Nanobody variants against an NlpE-like protein from Pontibacter

Target, the Pontibacter NlpE-like protein or possibly one domain of it: MKNLLYTTILILMSTLAFSGCQNNADSNEETAEATLIWSGEYMVDGCGFEVEIDGKRFKPENENEIDAAFKVEGELPVIITYEKLGRQLDIRCGLSTQSRAMDAIRIITVKKRT

Starting nanobody, numbered sequentially along its chain: QVQLVESGGGLVQAGDSLTLSCAASGRIDSNYVMGWFRQHPGKEREFVASIYVANGSTYYADSVKGRFTISRDDVKNMVYLQMNSLKPEDTAVYYCAAISLDLVYLGGSKWDYWGQGTQVTVSS

Here is the predicted structure of the unmutated complex.
Amino acid sequence: MKNLLYTTILILMSTLAFSGCQNNADSNEETAEATLIWSGEYMVDGCGFEVEIDGKRFKPENENEIDAAFKVEGELPVIITYEKLGRQLDIRCGLSTQSRAMDAIRIITVKKRT
Amino acid sequence: QVQLVESGGGLVQAGDSLTLSCAASGRIDSNYVMGWFRQHPGKEREFVASIYVANGSTYYADSVKGRFTISRDDVKNMVYLQMNSLKPEDTAVYYCAAISLDLVYLGGSKWDYWGQGTQVTVSS
């Protein structure tokens, strides 16, 4: 049992080391299960698109590139490929002056989960 | 494979109404969004309206909100665009289109299936 546990830890550490050796700007891409949320158009008191990943809400900087086909009521389960941008966006709903600062992402691809 | 055929285009006067129809053949399941685009002379296609097959949710371009209505007949596999209070600015070739939400390309409207288009001309 101890040898199997050590072998499992070694394999896990080996994969982390390989992942950590890649120094490419494109390696900032992550793929995750997420929820895509359409809250309506800003001009009619909506909040546009938001993405929830692991219980955290993100604001897509490129939400205007998301196809209108995704502008559907409710929460849409998706798989996304995205980049974390390391900054916040404060895009207010409708005519609201209330701050909505959220961590920003850039969406690369999106598809509905089944 | 999905095929889409539009009908109902024509010449009308400003203020008139017109209904476009789109007959779909092949399998349209609940993952599909069906919709209408239009292309003005010398311009790119622009989105007009869409309907989500799963729950009937609709979405409209700002330029047509309150004047146009998209609807679907699931039994006949038909999609309709009711166009009211038509303006000369609505003159375009109108295209029926369909896309599966399983794959969506970001960076442009690249839906999977397209009809050949129907001309709508609104005279002033």

All structures and binding effects here, however plausible, are computed predictions rather than measurements.

Variant 1. Ser57→Thr, in the nanobody's CDR2, scores below the starting design. The change keeps a hydroxyl and adds a methyl group. Neither design has a reliable predicted position on the target, so no contacts can explain the drop. Ser57 stays.

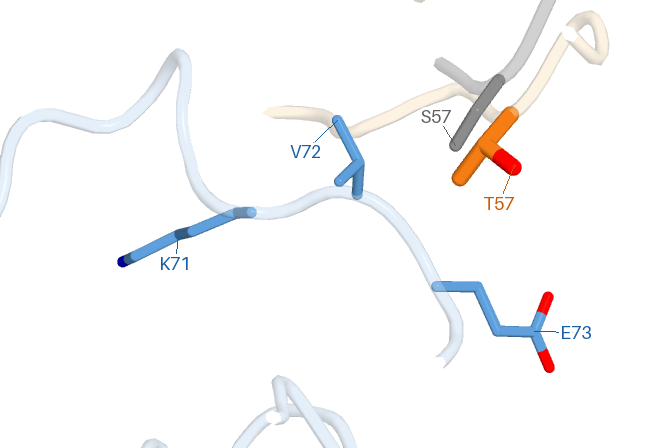
Ser57→Thr with target Lys71, Val72 and Glu73; in the close-ups the old side chain is gray, the new one orange and the target's residues blue. Throughout, dashed lines are the polar contacts of just the one model drawn; some don't hold up in repeat predictions, and the text doesn't count them.

Variant 2. Ser109→Phe, in CDR3, also scores below the starting design. An aromatic ring offers far more nonpolar surface than serine, but the nanobody still finds no settled binding mode, and the cause of the loss is unclear. The starting design remains the best so far.

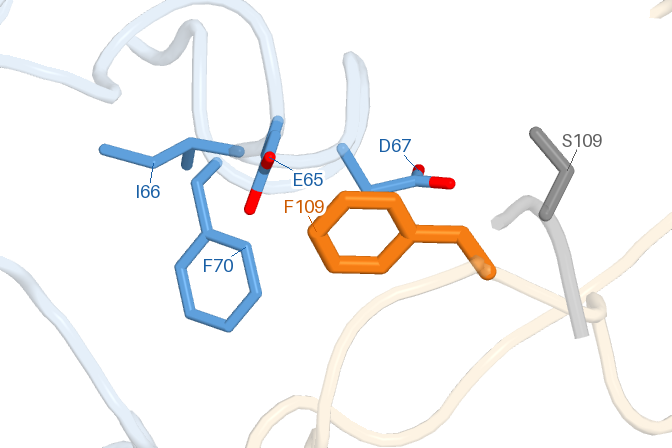
Ser109→Phe with target Glu65, Ile66, Asp67 and Phe70.

Variant 3. Val104→Gly and Gly107→Val, both in CDR3, together score far above the starting design. A well-defined complex appears for the first time. Val107 packs against target Glu65, Ile107 and Ile108, and its backbone hydrogen-bonds to that of target Ile108, while Gly104 only grazes target Val110 and Lys111. Nanobody Tyr105 and Leu101 make further backbone bonds to target Val110 and Lys112, so CDR3 runs alongside a target strand. Valine suits an extended backbone, and glycine may let the loop bend into place, but neither change is tested alone. Both are carried forward.

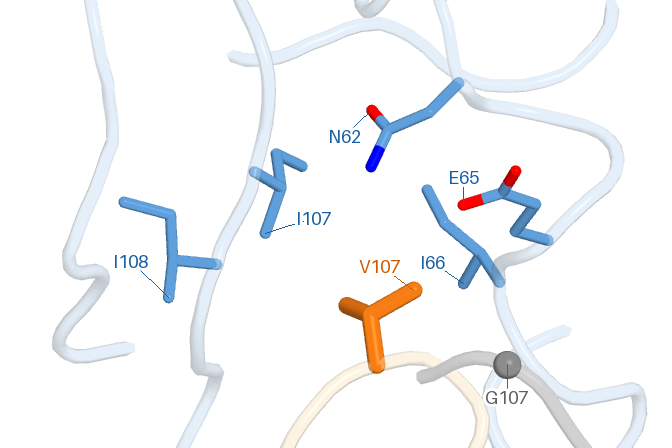
Gly107→Val with target Asn62, Glu65, Ile66, Ile107 and Ile108, the old nanobody laid onto the new pose.

Variant 4. With Tyr105→Phe in CDR3, the nanobody scores below the best design so far. Tyrosine packs against target Asp67, Phe70 and Val110 and makes the backbone bond to Val110. Phenylalanine, which lacks only the hydroxyl, keeps just the Phe70 contact, and neighboring Leu106 lets go of target Ile108. New packing of nanobody Tyr52 on target Leu76 and of Leu101 on target Ala69 does not make up the difference. The loss may reflect a looser fit of CDR3 along the strand, and Tyr105 is retained.

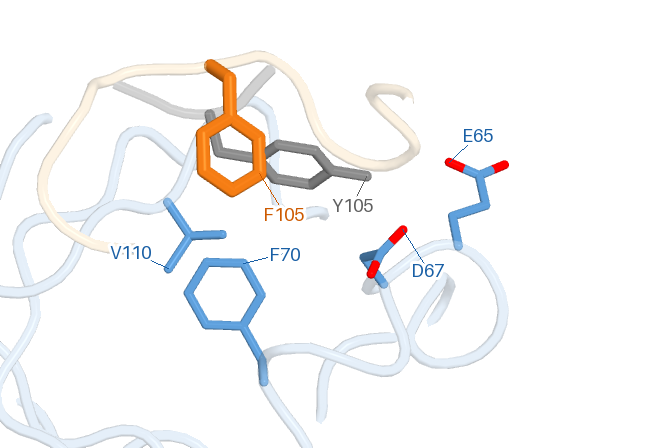
Tyr105→Phe with target Glu65, Asp67, Phe70 and Val110.

Variant 5. Leu101→Val and Asp102→Asn, adjacent in CDR3, score far below the best design so far. Leu101 normally lies against target Phe70 and Lys112 and pairs with the Lys112 backbone, while Asp102 only brushes target Lys111, Lys112 and Thr114. After the changes, no dependable complex is predicted. The shorter valine may fail to reach Phe70, and asparagine removes a negative charge near two lysines, but this variant cannot separate those effects. Neither change is kept.

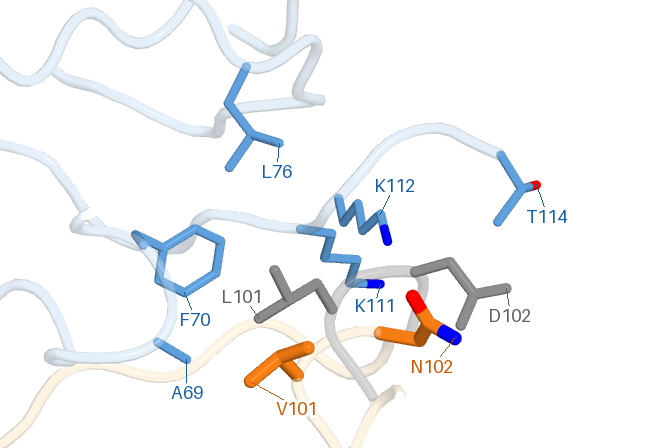
Leu101→Val and Asp102→Asn with target Ala69, Phe70, Lys111, Lys112 and Thr114.

Variant 6. Val107→Ile, in CDR3, scores above the best design so far. Isoleucine preserves the packing on target Glu65, Ile107 and Ile108 and the backbone bond to Ile108, and it also reaches target Ile66. Nearby, nanobody Tyr105 gains a hydrogen bond to target Asp67. The extra carbon probably fills this largely hydrophobic patch better while keeping the branched shape that suits a strand. This becomes the best design so far.

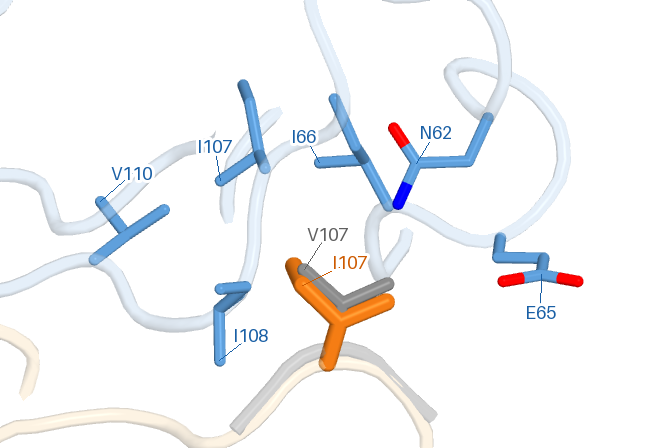
Val107→Ile with target Glu65, Ile66, Ile107, Ile108 and Val110.

Variant 7. The pairing of Tyr59→Trp in CDR2 with Leu101→Gln in CDR3 scores far below the best design so far. Tyr59 hydrogen-bonds to target Glu41 and Lys71 and packs against both, as well as Ala68. Tryptophan is bulkier and has no hydroxyl, while glutamine puts a polar amide where leucine meets target Phe70. The variant has no reliable pose, and either change could be responsible. Both are dropped.

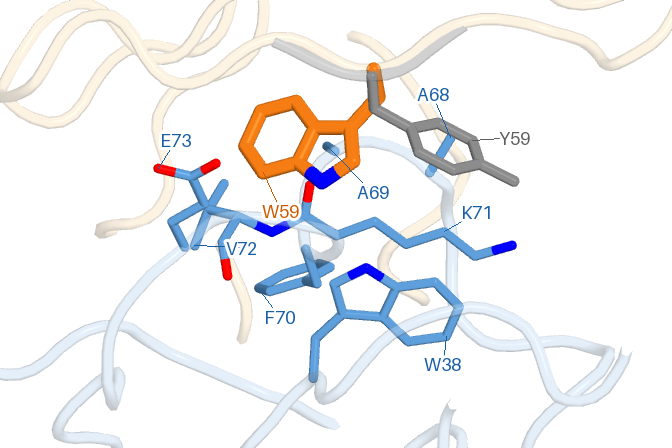
Tyr59→Trp with target Trp38, Ala68, Lys71, Val72 and Glu73, the variant laid onto the earlier design's pose.

Variant 8. Ser30→Tyr, in CDR1, scores far below the best design so far. Ser30 takes part in a hydrogen bond with target Lys112 that involves backbone, whereas tyrosine makes no lasting contact with the target. CDR2 is affected too: Tyr52 trades its hydrogen bond to target Lys112 for packing alone, and Asn55 and Ser57 lose their respective hydrogen bond and packing with target Glu73. The large ring may disturb how the two loops sit together on the target. Ser30 stays.

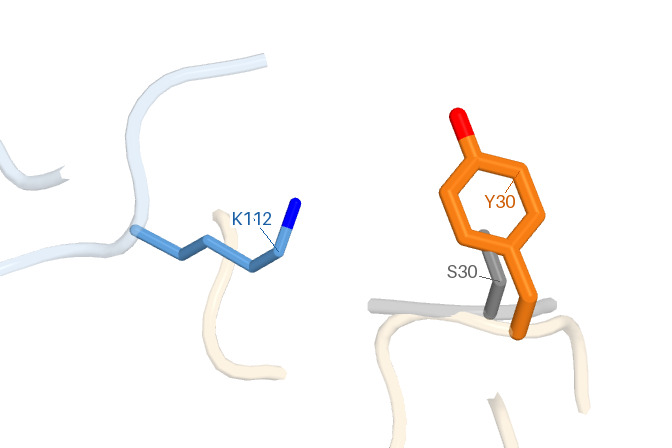
Ser30→Tyr with target Lys112.

Variant 9. Tyr105→His and Ile107→Val, both in CDR3, score about level with the best design so far. Histidine keeps the backbone bond to target Val110 but loses tyrosine's hydrogen bond to Asp67 and its packing on Asp67 and Phe70. Valine still touches target Glu65, Ile66 and Ile107 and keeps the backbone bond to Ile108, though neither it nor nanobody Leu106 now packs on Ile108. The lost contacts do not explain a tie, although the surviving backbone pairing may count for more than those side-chain contacts. Tyr105 and Ile107 remain in the design.

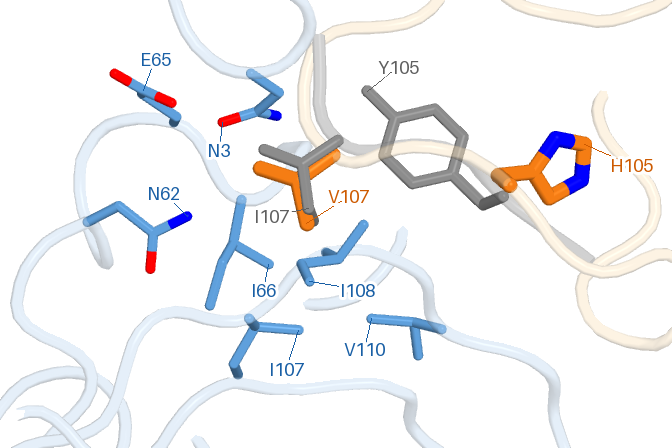
Ile107→Val and Tyr105→His with target Glu65, Ile66, Ile107, Ile108 and Val110.

Variant 10. With Asn55→Leu in CDR2 and Ile107→Ala in CDR3, the design scores far below the best so far. Leucine has no polar side chain to replace the hydrogen bond from Asn55 to the backbone of target Glu73. Alanine is probably too small to cover the patch that isoleucine occupies, formed by target Glu65, Ile66, Ile107 and Ile108. The pose becomes uncertain, and the blame cannot be divided. Neither change is carried forward.

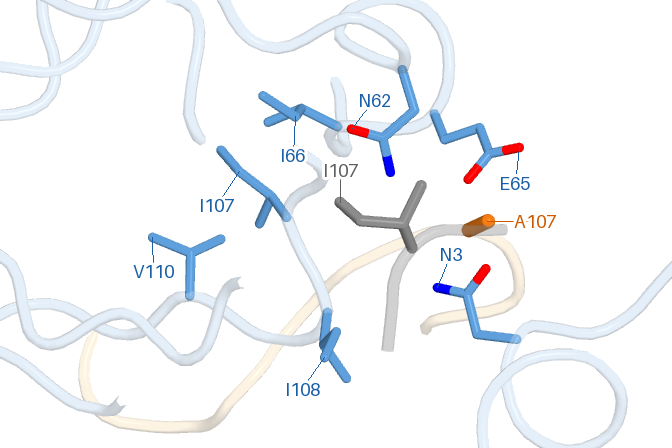
Ile107→Ala with target Glu65, Ile66, Ile107, Ile108 and Val110.

Variant 11. Leu103→Tyr and Tyr105→Met, in CDR3, score far below the best design so far. Leu103 has no steady contact with the target, and tyrosine there only skims target Val110 and Lys111. Methionine keeps the packing on target Asp67 and Phe70 and the backbone bond to Val110, but gives up the hydrogen bond to Asp67. Since variant 9 tolerates losing that bond, it is unlikely to be the whole explanation. Nanobody Tyr52 also loses its hydrogen bond to target Lys112, which may matter more. Both changes are discarded.

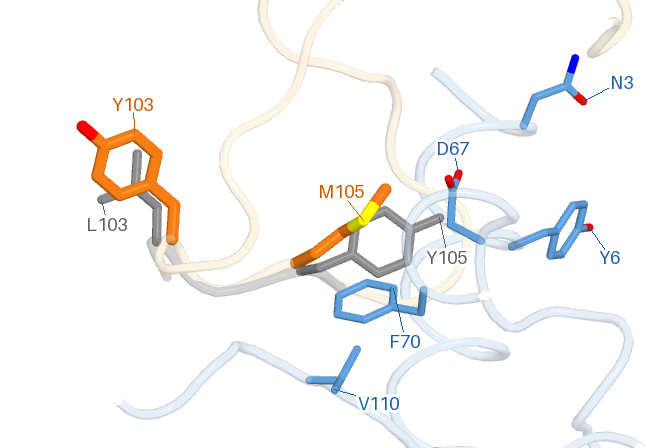
Tyr105→Met and Leu103→Tyr with target Asp67, Phe70 and Val110.

Variant 12. Tyr52→Gln, in CDR2, scores far below the best design so far. Tyr52 packs against target Val72 and hydrogen-bonds to target Lys112, linking a target loop to the strand that CDR3 follows. With glutamine, the complex is no longer predicted with confidence. An amide can form hydrogen bonds, but it probably lacks the reach and the flat, rigid surface needed to do both jobs. Tyr52 stays.

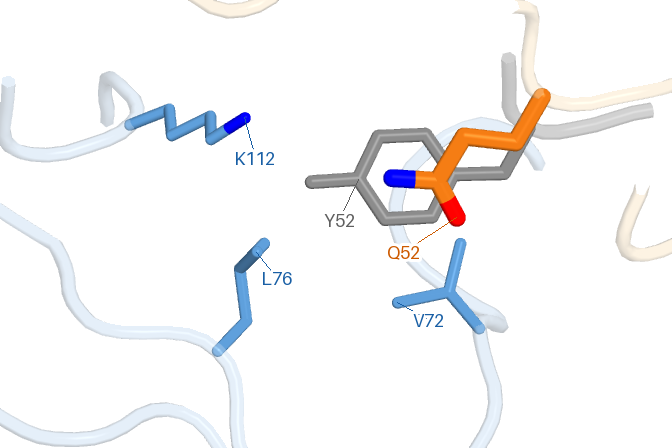
Tyr52→Gln with target Val72, Leu76 and Lys112.

Variant 13. Changing the nanobody's CDR3 by Asp112→Val gives a design that scores far below the best so far. Neither side chain touches the target consistently, so the effect seems indirect. Nanobody Tyr105 loses both its hydrogen bond and its packing with target Asp67, and Tyr52 loses its bond to target Lys112, while Leu101 gains only a contact with target Ala69. The aspartate may help hold CDR3 in shape, and it is retained.

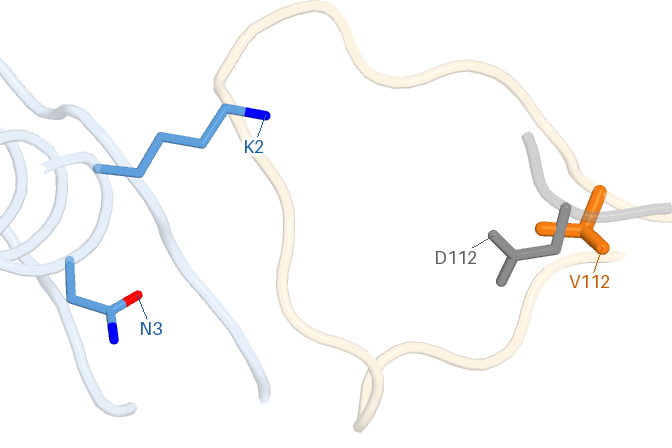
Nanobody Asp112→Val with target Lys2 and Asn3.

Variant 14. Leu106→Thr, in CDR3, scores above the best design so far. Leucine packs on target Ile108, while threonine only lightly touches target Ile108 and Thr109, so added contact does not explain the gain. Position 106 lies between two residues that pair with the target backbone. Threonine may favor the extended shape needed there while leaving less greasy surface exposed. The change is carried forward.

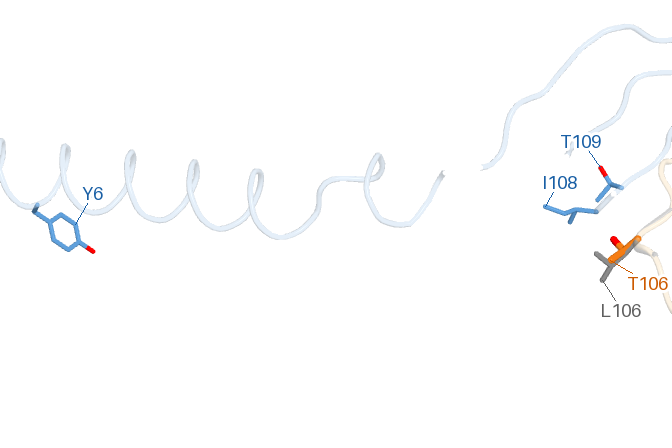
Leu106→Thr with target Tyr6, Ile108 and Thr109.

Variant 15. Ser30→Asp and Asn31→Tyr, in CDR1, score far below the best design so far. Ser30 now only grazes target Lys112, and aspartate makes no steady contact despite its complementary charge. Tyrosine at 31 replaces the asparagine's hydrogen bond to Lys112 with packing on target Lys112 and Thr114. Nanobody Tyr52 and Leu101 also lose their respective hydrogen bond and packing with that lysine. Disruption around Lys112 is a likely cause, though it cannot be assigned to one change. Neither is kept.

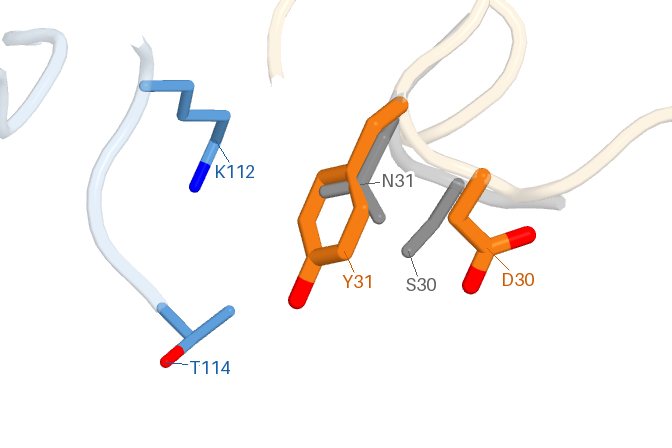
Asn31→Tyr and Ser30→Asp with target Lys112 and Thr114.

Variant 16. Asp102→Asn, in CDR3, scores about the same as the best design so far. Both residues pack against target Lys112, and asparagine also touches target Thr114. The negative charge therefore seems dispensable. This points to Leu101→Val as the likelier problem in variant 5, although that variant is built on an earlier design. Asp102 stays.

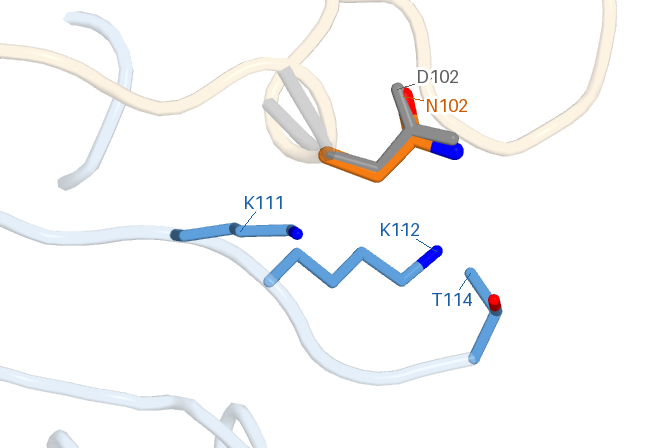
Asp102→Asn with target Lys111, Lys112 and Thr114.

The best design overall is variant 14, which carries Val104→Gly, Leu106→Thr and Gly107→Ile. It scores far above the starting design and has a confidently predicted interface.

Final nanobody: QVQLVESGGGLVQAGDSLTLSCAASGRIDSNYVMGWFRQHPGKEREFVASIYVANGSTYYADSVKGRFTISRDDVKNMVYLQMNSLKPEDTAVYYCAAISLDLGYTIGSKWDYWGQGTQVTVSS

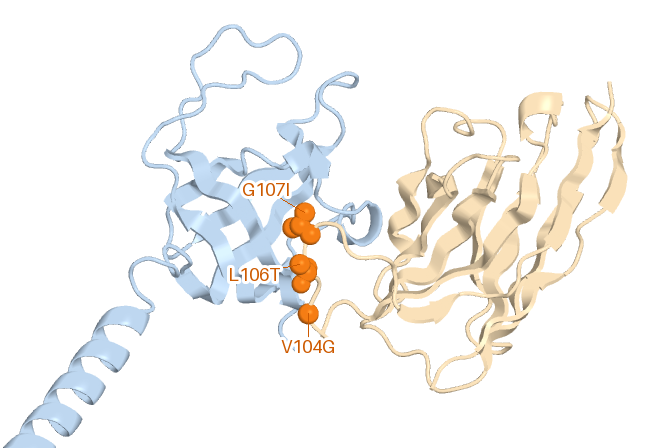
The whole final complex, with the target pale blue, the nanobody pale orange and the side chains that differ from the start as orange spheres.

For this target, the predictions favor a CDR3 that lies along the strand from Ile108 to Lys112, pairing with its backbone through nanobody positions 101, 105 and 107. They favor a branched hydrophobic side chain at 107, with isoleucine ahead of valine, and threonine over leucine at 106. Gly104 belongs to this arrangement, though its own contribution is untested. Leucine at 101 covers target Phe70, and both variants that replace it lose the pose, each alongside a second change. Tyrosine at 105 meets target Asp67 and Phe70 and does better than phenylalanine, while histidine is tolerated in combination with Val107. Position 102 accepts aspartate or asparagine.

Around that strand pairing, the models favor well-placed hydrogen-bonding side chains: nanobody Asn31 and Tyr52 for target Lys112, Asn55 and Ser57 for the backbone of target Glu73, Tyr59 for target Glu41 and Lys71, and Trp111 for target Asp67. Nanobody Val33 and framework Phe47 add nonpolar packing on target Ala69 and Ala68, respectively, though neither they nor Trp111 are varied. The predictions argue against a bulky ring at nanobody position 30, glutamine at 52, and valine in place of Asp112, even though that aspartate has no steady target contact. The most consistent warning concerns the hydrogen bond from nanobody Tyr52 to target Lys112, since every variant seen to lose it scores far below the design it comes from.